Engineer: The surface this binder covers on the ribosomal silencing factor RsfS from Bacteroidota is a stretch of strands bordered by loops and a helical segment, rich in aromatic and aliphatic side chains, with some acidic ones among them.

The target sequence is: MTAEELCKVIVKGMEDKKASNIVLMDLRDIFSTMTDFFVICSATSDTQVDGISNAIEEEVYKTNKERPWMSEGKNTRQWVLLDYANVVVHIFLKDTREFYQLEELWGDAKITKIESQ

The starting design, a 64-residue minibinder, is: SRPKRAVFIYEMLVALHRNHLRHLEEEGAPEGEIQKARDEVEKYERKLRKAQQEVKEEEAAAAQ

In silico complex, binder last:
Amino acid sequence: MTAEELCKVIVKGMEDKKASNIVLMDLRDIFSTMTDFFVICSATSDTQVDGISNAIEEEVYKTNKERPWMSEGKNTRQWVLLDYANVVVHIFLKDTREFYQLEELWGDAKITKIESQ
Amino acid sequence: SRPKRAVFIYEMLVALHRNHLRHLEEEGAPEGEIQKARDEVEKYERKLRKAQQEVKEEEAAAAQ
């Protein structure tokens, strides 16, 4: 499964749990040996962060039997990171996402905003 | 390698948590919130140092 196809599966999991502000960052020109994309979304509660995380893991595992190489932040649910190597997933509580300004840290990335359907 | 992947992830987490701390300080957030953000920075800085040391040991072993 390509990195682009993996991004679509991850976005499906995000949309299934009604994540907001879904953003794709193309990092292939910046981190070419480490990762290809970040997929970032917002949640309104810690319960929704956990729900989105679980939905992503279920969709990816169902599709290609992959589990994250690493995960961080599941204990606090303020920000969860799921590392799928080619793609790194970021799930933020909406109230804290702007303080991290992840999109601005790598301003050379190609950014695509994914609208809810 | 697994240690090199961890360095990548923890460098990113340190940078993002430092940015969050800076914003909280600039807004004059309550000291308890600032301290929690400092604790997160320290946590990922420790993980980063451990991962960096593991890379160094991995490279030293490979050089023999």
């Amino acid at each position: 499964m390509t990195a682009e196809e993996l991004c679509k599966v991850i976005v499906k999991g995000m949309e299934d749990k009604k994540a907001s502000n879904i953003v794709l960052m193309d990092l292939r020109d910046i981190f070419s040996t480490m990762t290809d994309f970040f997929v970032i979304c917002s949640a309104t509660s810690d319960t929704q962060v956990d729900g989105i995380s679980n939905a992503i893991e279920e969709e990816v595992y169902k599709t290609n039997k992959e589990r994250p190489w690493m995960s961080e932040g599941k204990n606090t649910r303020q920000w969860v990171l799921l590392d799928y190597a080619n793609v790194v997933v970021h799930i933020f509580l909406k109230d804290t996402r702007e303080f991290y300004q992840l999109e601005e840290l790598w301003g050379d990335a190609k950014i695509t905003k994914i609208e809810s359907q | 390698s697994r240690p090199k992947r961890a360095v990548f992830i923890y460098e990113m987490l340190v940078a993002l948590h430092r940015n969050h701390l800076r914003h909280l300080e600039e807004e004059g957030a309550p000291e308890g919130e600032i301290q929690k953000a400092r604790d997160e920075v320290e946590k990922y800085e420790r993980k980063l140092r451990k991962a960096q040391q593991e890379v160094k040991e991995e490279e030293a072993a490979a050089a023999q």

How do they meet?

Analyst: Mostly through the binder's first helix, which lies across that surface, with a little help from its second. Every structure and outcome here comes from computation, not from measurement. Each candidate is compared with the baseline, meaning the best design so far.

Engineer: Take N19I. In the binder's first helix, Asn19 hydrogen-bonds to the backbone of target Tyr100. Would this substitution be a step backward?

Analyst: No, the prediction is more like standing still, so Asn19 stays. Ile19 rests against target Gln101 and Leu105, and binder Lys47 gains a salt bridge with target Glu72. These contacts may offset the lost hydrogen bond.

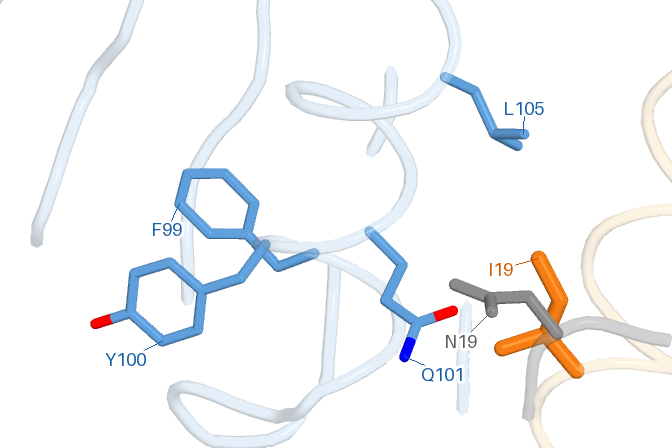
N19I is shown with the old side chain in gray, the new one in orange, and target Tyr100, Gln101 and Leu105 in blue. Throughout, dashed lines are the polar contacts of just the one model drawn; the discussion ignores those that don't recur across predictions.

Engineer: Early in that helix, Arg5 hydrogen-bonds to the backbone of target Met34 and Ala85, lies against Trp69 and Ala85, and forms a salt bridge with Asp83. After R5P, does the binder bind more or less avidly?

Analyst: Far less avidly, by prediction, and the baseline stands. No reliable bound arrangement emerges, so there are no new contacts to describe. Proline cannot make arginine's polar interactions and may also distort the helix.

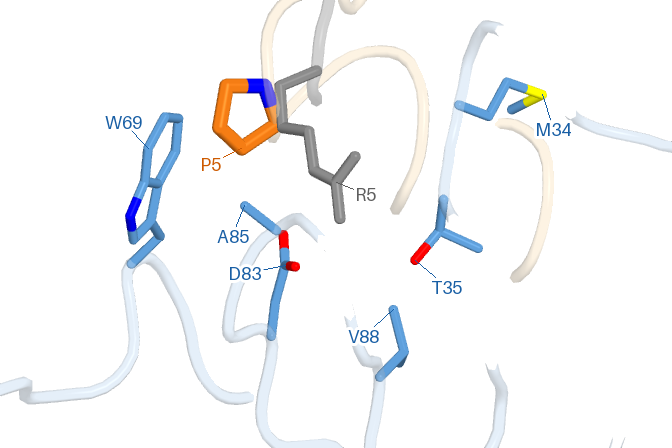
R5P is shown with target Met34, Trp69, Asp83 and Ala85.

Engineer: R5H replaces the same arginine, with its backbone hydrogen bonds and salt bridge. Is that favourable or unfavourable for binding?

Analyst: Strongly favourable in the prediction, and R5H enters the baseline. His5 hydrogen-bonds to target Asp83 and the Met34 backbone while nestling against Trp69, Asp83 and Ala85. Binder Phe8, Ile9 and Ala15 gain contacts with target Trp106, Val88 and Leu105, respectively. The compact ring may preserve polar anchoring while letting the helix settle more snugly.

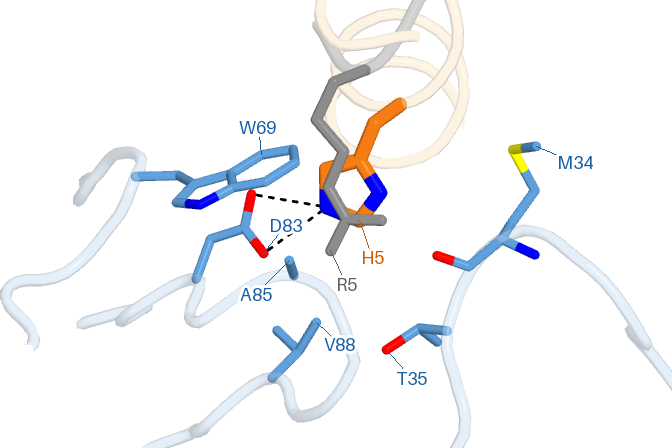
R5H is shown with target Met34, Trp69, Asp83 and Ala85.

Engineer: Midway along the helix, binder Leu16 touches target Trp79, Tyr100, Leu102 and Leu105. Would L16I set the binder back?

Analyst: Yes, predicted binding worsens sharply, so the substitution is dropped. Ile16 keeps those partners and adds target Trp106, but binder Phe8 loses target Phe38 and Trp106, and binder Leu13 loses target Glu72. Branching next to the backbone may crowd this site and shift the helix.

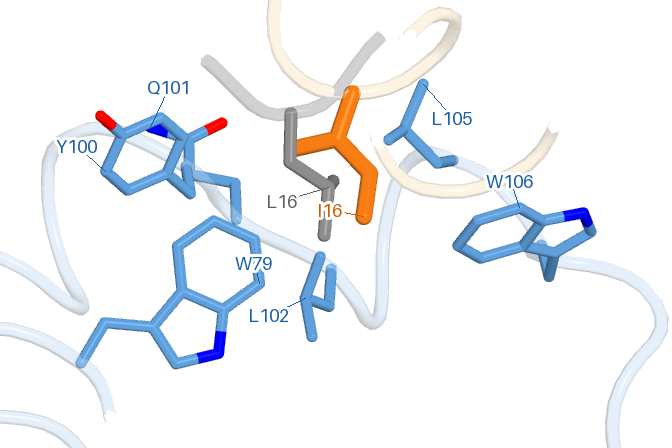
L16I appears among target Trp79, Tyr100, Leu102, Leu105 and Trp106.

Engineer: Binder Phe8, also in the first helix, sits against target Met34, Thr35, Phe38 and Trp106. Is binding more or less avid after F8S?

Analyst: Much less avid, as modelled, and Phe8 stays. Of those target partners, Ser8 keeps only Met34, and binder Asn19 loses its hydrogen bond to target Tyr100. A small polar side chain probably leaves this hydrophobic patch poorly covered.

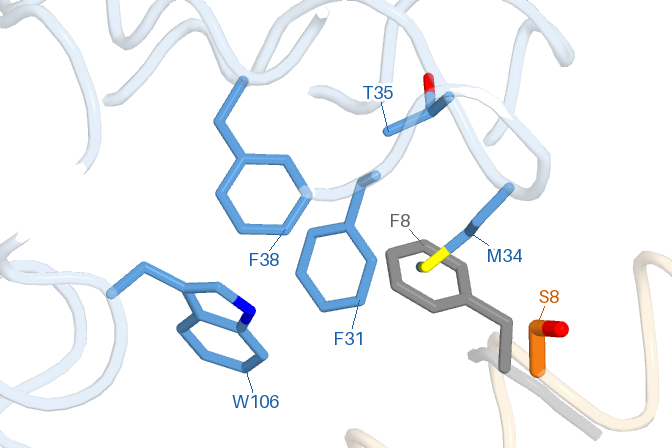
F8S is drawn with target Met34, Thr35, Phe38 and Trp106.

Engineer: Binder Leu13 lies over the strands, on target Glu72, Trp79 and Leu81. Tell me whether L13W is favourable or unfavourable.

Analyst: Very unfavourable for computed binding, so leucine remains. Trp13 touches the same residues, while binder Ala15 and Asn19 lose packing against target Leu105 and Tyr100, respectively. The larger ring finds no new partner and may prop the helix away from the surface.

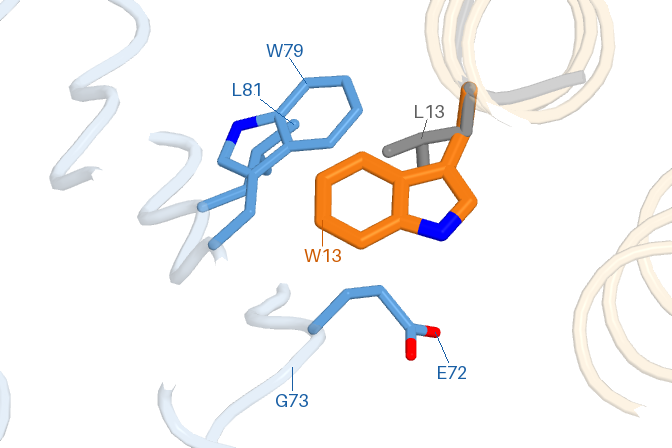
L13W is drawn with target Glu72, Trp79 and Leu81.

Engineer: A helical turn earlier, binder Ile9 meets target Met70, Leu81, Asp83 and Val88. Would I9W be a step backward?

Analyst: Yes, a large one in the prediction, and Ile9 is kept. Trp9 reaches target Ser71 and Glu72 but gives up Val88. Despite some gains elsewhere, binder His5 loses its hydrogen bond to target Met34, and binder Phe8 loses target Phe38 and Trp106. The added bulk seems to unseat its neighbours.

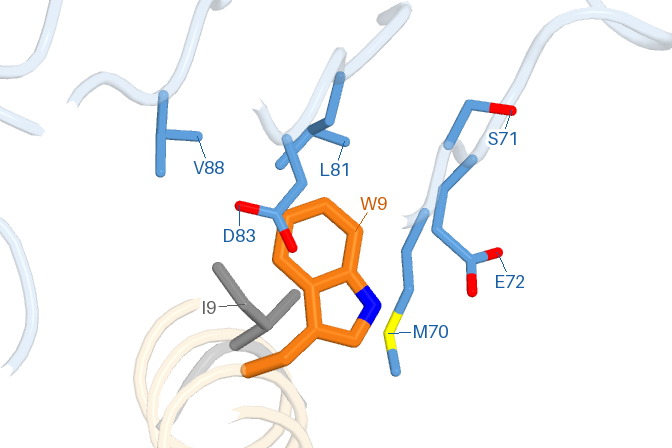
I9W appears with target Met70, Ser71, Glu72, Leu81, Asp83 and Val88.

Engineer: On the same helix face, binder Met12 contacts Phe38 and His90 in the target's strands. Does M12W make binding more or less avid?

Analyst: Far less avid, the prediction suggests, so methionine stays. Trp12 keeps target Phe38 but trades His90 for Leu105 and Trp106. Binder Ile9 loses target Leu81 and Asp83, and binder Tyr10 loses its hydrogen bond to target Glu72. A flexible chain probably fits where a broad, rigid ring cannot.

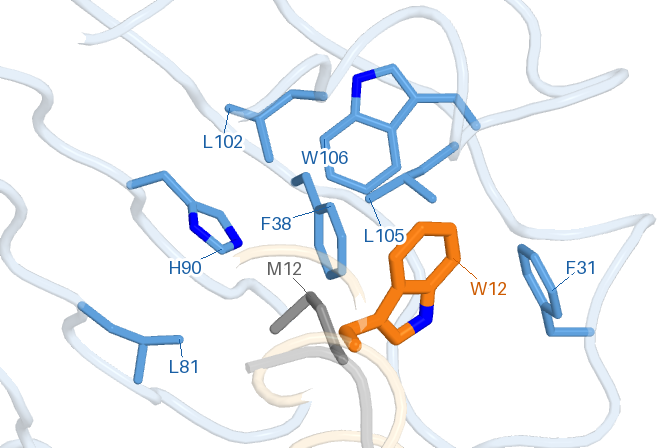
M12W is shown among target Phe38, His90, Leu105 and Trp106.

Engineer: Back to binder Phe8 and its contacts with target Met34, Thr35, Phe38 and Trp106. Is F8M favourable or unfavourable?

Analyst: Strongly unfavourable for modelled binding, leaving the baseline as it is. Met8 holds on to target Met34 and Thr35 but misses Phe38 and Trp106. Together with the serine result, this suggests that hydrophobicity alone is insufficient, and that the phenyl ring's shape suits the target's aromatic residues.

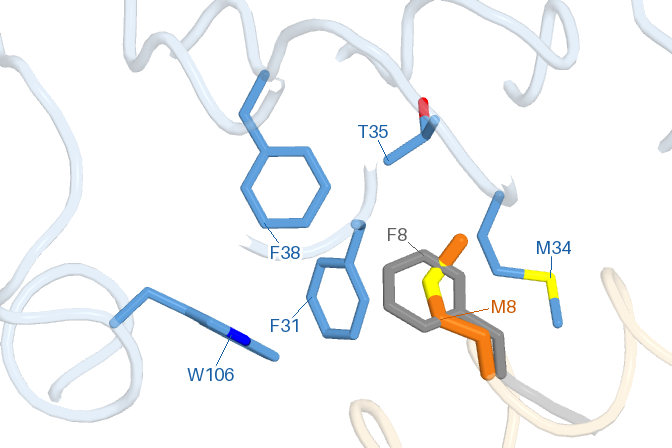
F8M is drawn with target Met34, Thr35, Phe38 and Trp106.

Engineer: Later in the first helix, binder Arg22 hydrogen-bonds to target Gln101. Would R22M lose ground?

Analyst: No, predicted binding stays about level, and the baseline keeps arginine. Met22 has no consistent contact with the target, so that peripheral hydrogen bond probably contributes little, perhaps because water competes for it.

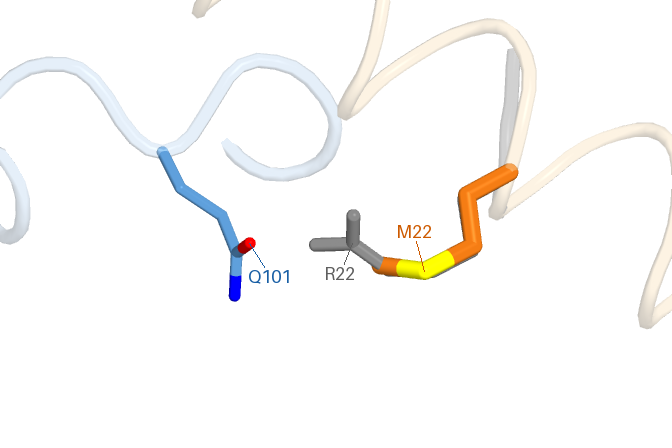
R22M is shown with target Gln101.

Engineer: Binder His5 hydrogen-bonds to target Met34 and Asp83 and also touches Trp69 and Ala85. After H5G, does the binder hold on more or less avidly?

Analyst: Much less avidly, as computed, so His5 stays. Gly5 only grazes target Met34, and a new salt bridge from binder Arg2 to target Asp83 does not make up the difference. Histidine's advantage over arginine therefore seems to involve its own interactions as well as its smaller size.

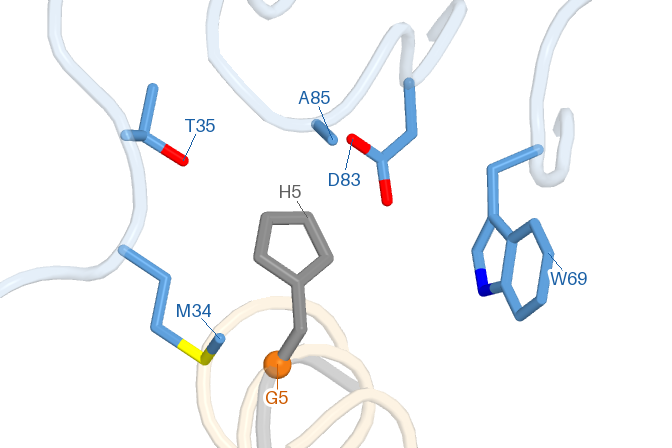
H5G appears with target Met34, Trp69, Asp83 and Ala85.

Engineer: His20, in the binder's first helix, leans on Tyr100 in the target's helical segment. Is H20Y favourable or unfavourable?

Analyst: Favourable, according to the prediction, and H20Y joins R5H in the baseline. Tyr20 contacts target Thr96 and Phe99 as well as Tyr100. Binder Leu24 also reaches target Phe99, and binder Tyr44 meets target Trp79, although binder Ile9 loses target Leu81. The larger ring likely covers this aromatic patch more fully.

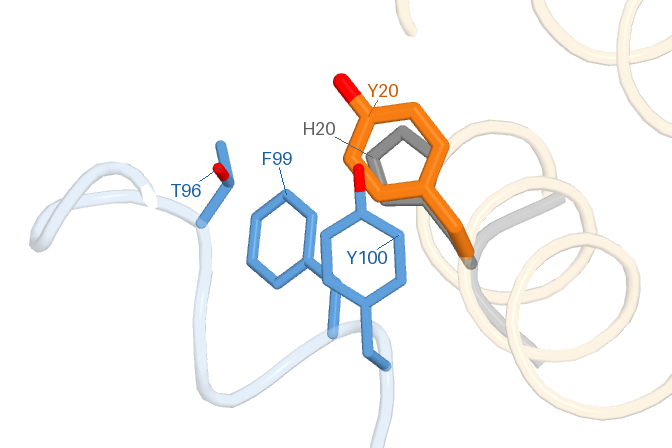
H20Y is drawn with target Thr96, Phe99 and Tyr100.

Engineer: Binder Ala15, in the middle of that helix, touches target Leu105. Would A15R be a step backward?

Analyst: No, the modelled result is closer to standing still, and alanine remains. Arg15 touches the same leucine and adds no partner. Its charged tip may simply point into solvent.

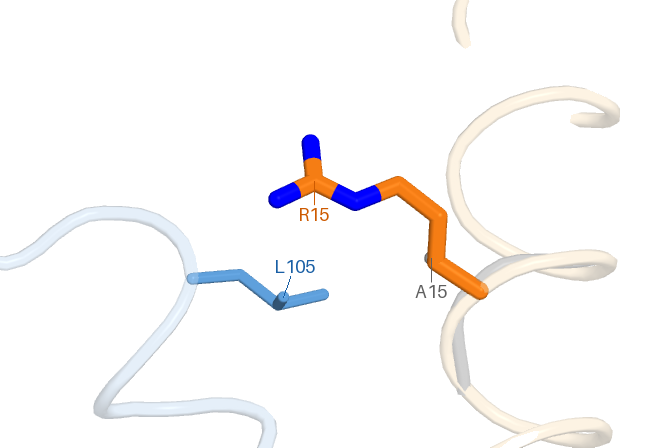
A15R is shown beside target Leu105.

Engineer: In this baseline, binder Leu16 rests on target Tyr100, Leu102 and Leu105. After L16G, is binding more or less avid?

Analyst: More avid, the prediction suggests, so L16G is carried forward. Gly16 merely brushes target Trp79 and Tyr100. Binder Ile9, Met12 and His17 gain contacts with target Leu81, Trp79 and Tyr100, respectively, while binder Leu24 and Tyr44 lose their recent gains. Glycine usually destabilises a helix, but removing the side chain may let its neighbours seat better. Crowding here would also fit the isoleucine result.

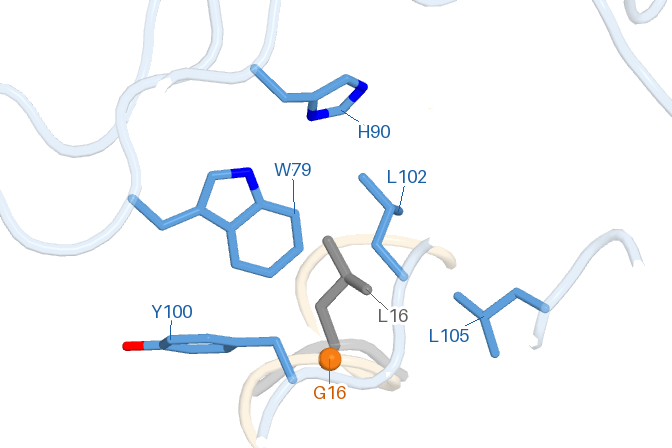
L16G appears among target Trp79, Tyr100, Leu102 and Leu105.

Engineer: Binder Ala15 still sits against target Leu105. Say whether A15V is favourable or unfavourable.

Analyst: Neither; it is predicted to be neutral, and the baseline is unchanged. Val15 keeps the same contact. As arginine is also tolerated, this position probably has room to spare and little to gain from filling it.

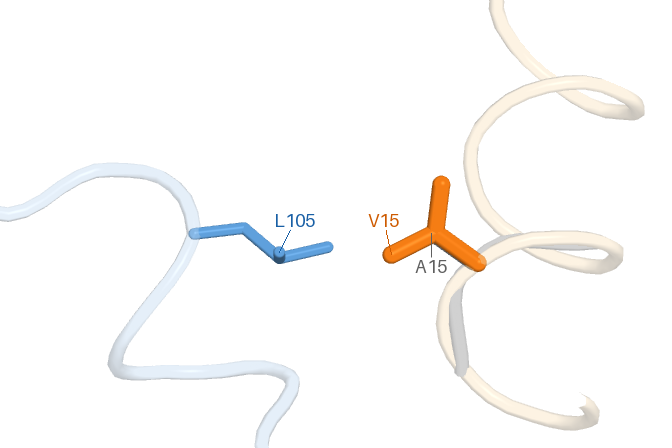
A15V is shown beside target Leu105.

Engineer: Ser1, in the loop at the binder's amino terminus, has only a glancing contact with target Met34. Would S1Y set the binder back?

Analyst: Yes, expected binding worsens, so serine stays. Tyr1 makes a similarly faint contact with target Trp69 instead. These contacts do not explain the decline.

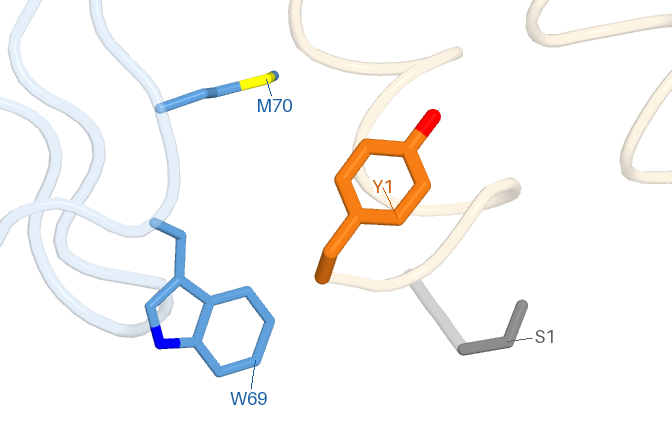
S1Y is shown with target Trp69 and Met70, with the old binder laid onto the new pose.

Engineer: Binder Arg2, at the start of the first helix, lies against target Trp69. Does R2F make binding more or less avid?

Analyst: Apparently neither; computed binding is about the same, and arginine is retained. Phe2 keeps target Trp69 and adds Met70, but extra contact at this edge of the interface seems to count for little.

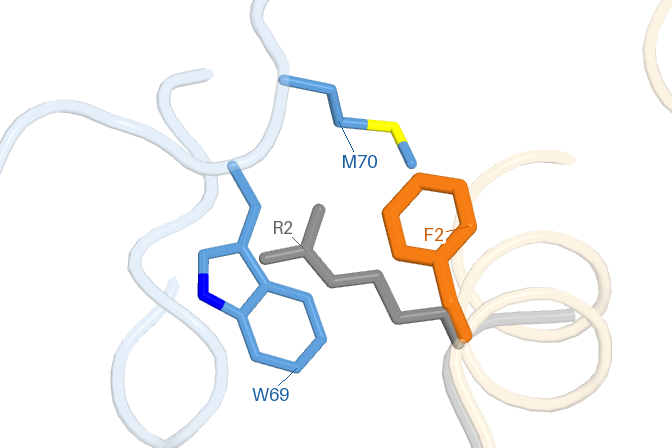
R2F is drawn with target Trp69 and Met70.

Engineer: Which candidate ranks highest overall?

Analyst: The one carrying R5H+L16G+H20Y. Its predicted binding is far better than the starting design's, and its interface is modelled with confidence. In it, binder Tyr20 also hydrogen-bonds to target Gln78 and, backbone to backbone, to target Phe99.

Its sequence is: SRPKHAVFIYEMLVAGHRNYLRHLEEEGAPEGEIQKARDEVEKYERKLRKAQQEVKEEEAAAAQ

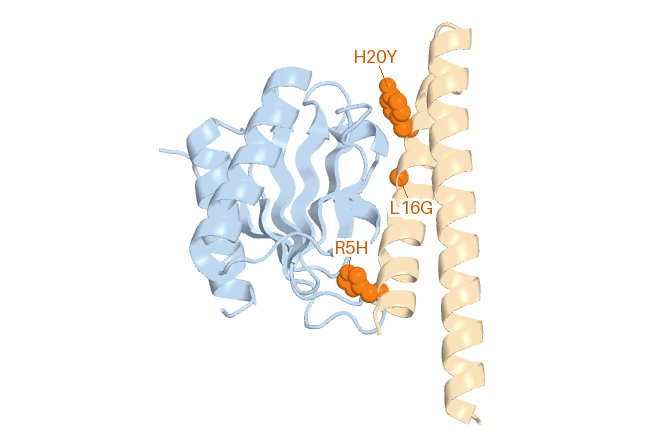
The whole final complex is shown with the target in pale blue, the binder in pale orange, and the side chains that differ from the start as orange spheres.

Engineer: So what does this target want from a binder?

Analyst: The predictions favour a closely seated helix with side chains sized to their sites. At binder position 5, that means histidine, compact yet able to hydrogen-bond to target Met34 and Asp83. Position 8 does best with phenylalanine against target Phe38 and Trp106. Binder Ile9, Met12 and Leu13 supply medium-sized hydrophobic chains over the strands, glycine at 16 appears to give clearance, and tyrosine at 20 covers target Phe99 and Tyr100. Binder Tyr10, Tyr44 and Lys47 make polar contacts with target Glu72, though no candidate tests their importance.

The predictions argue against proline or glycine at binder position 5, serine or methionine at 8, tryptophan at 9, 12 or 13, isoleucine at 16, and tyrosine at 1. The substitutions at 2, 15, 19 and 22 make little difference. A side chain that gains contacts can still cost its neighbours theirs, so each substitution is best judged by how the whole helix is predicted to sit.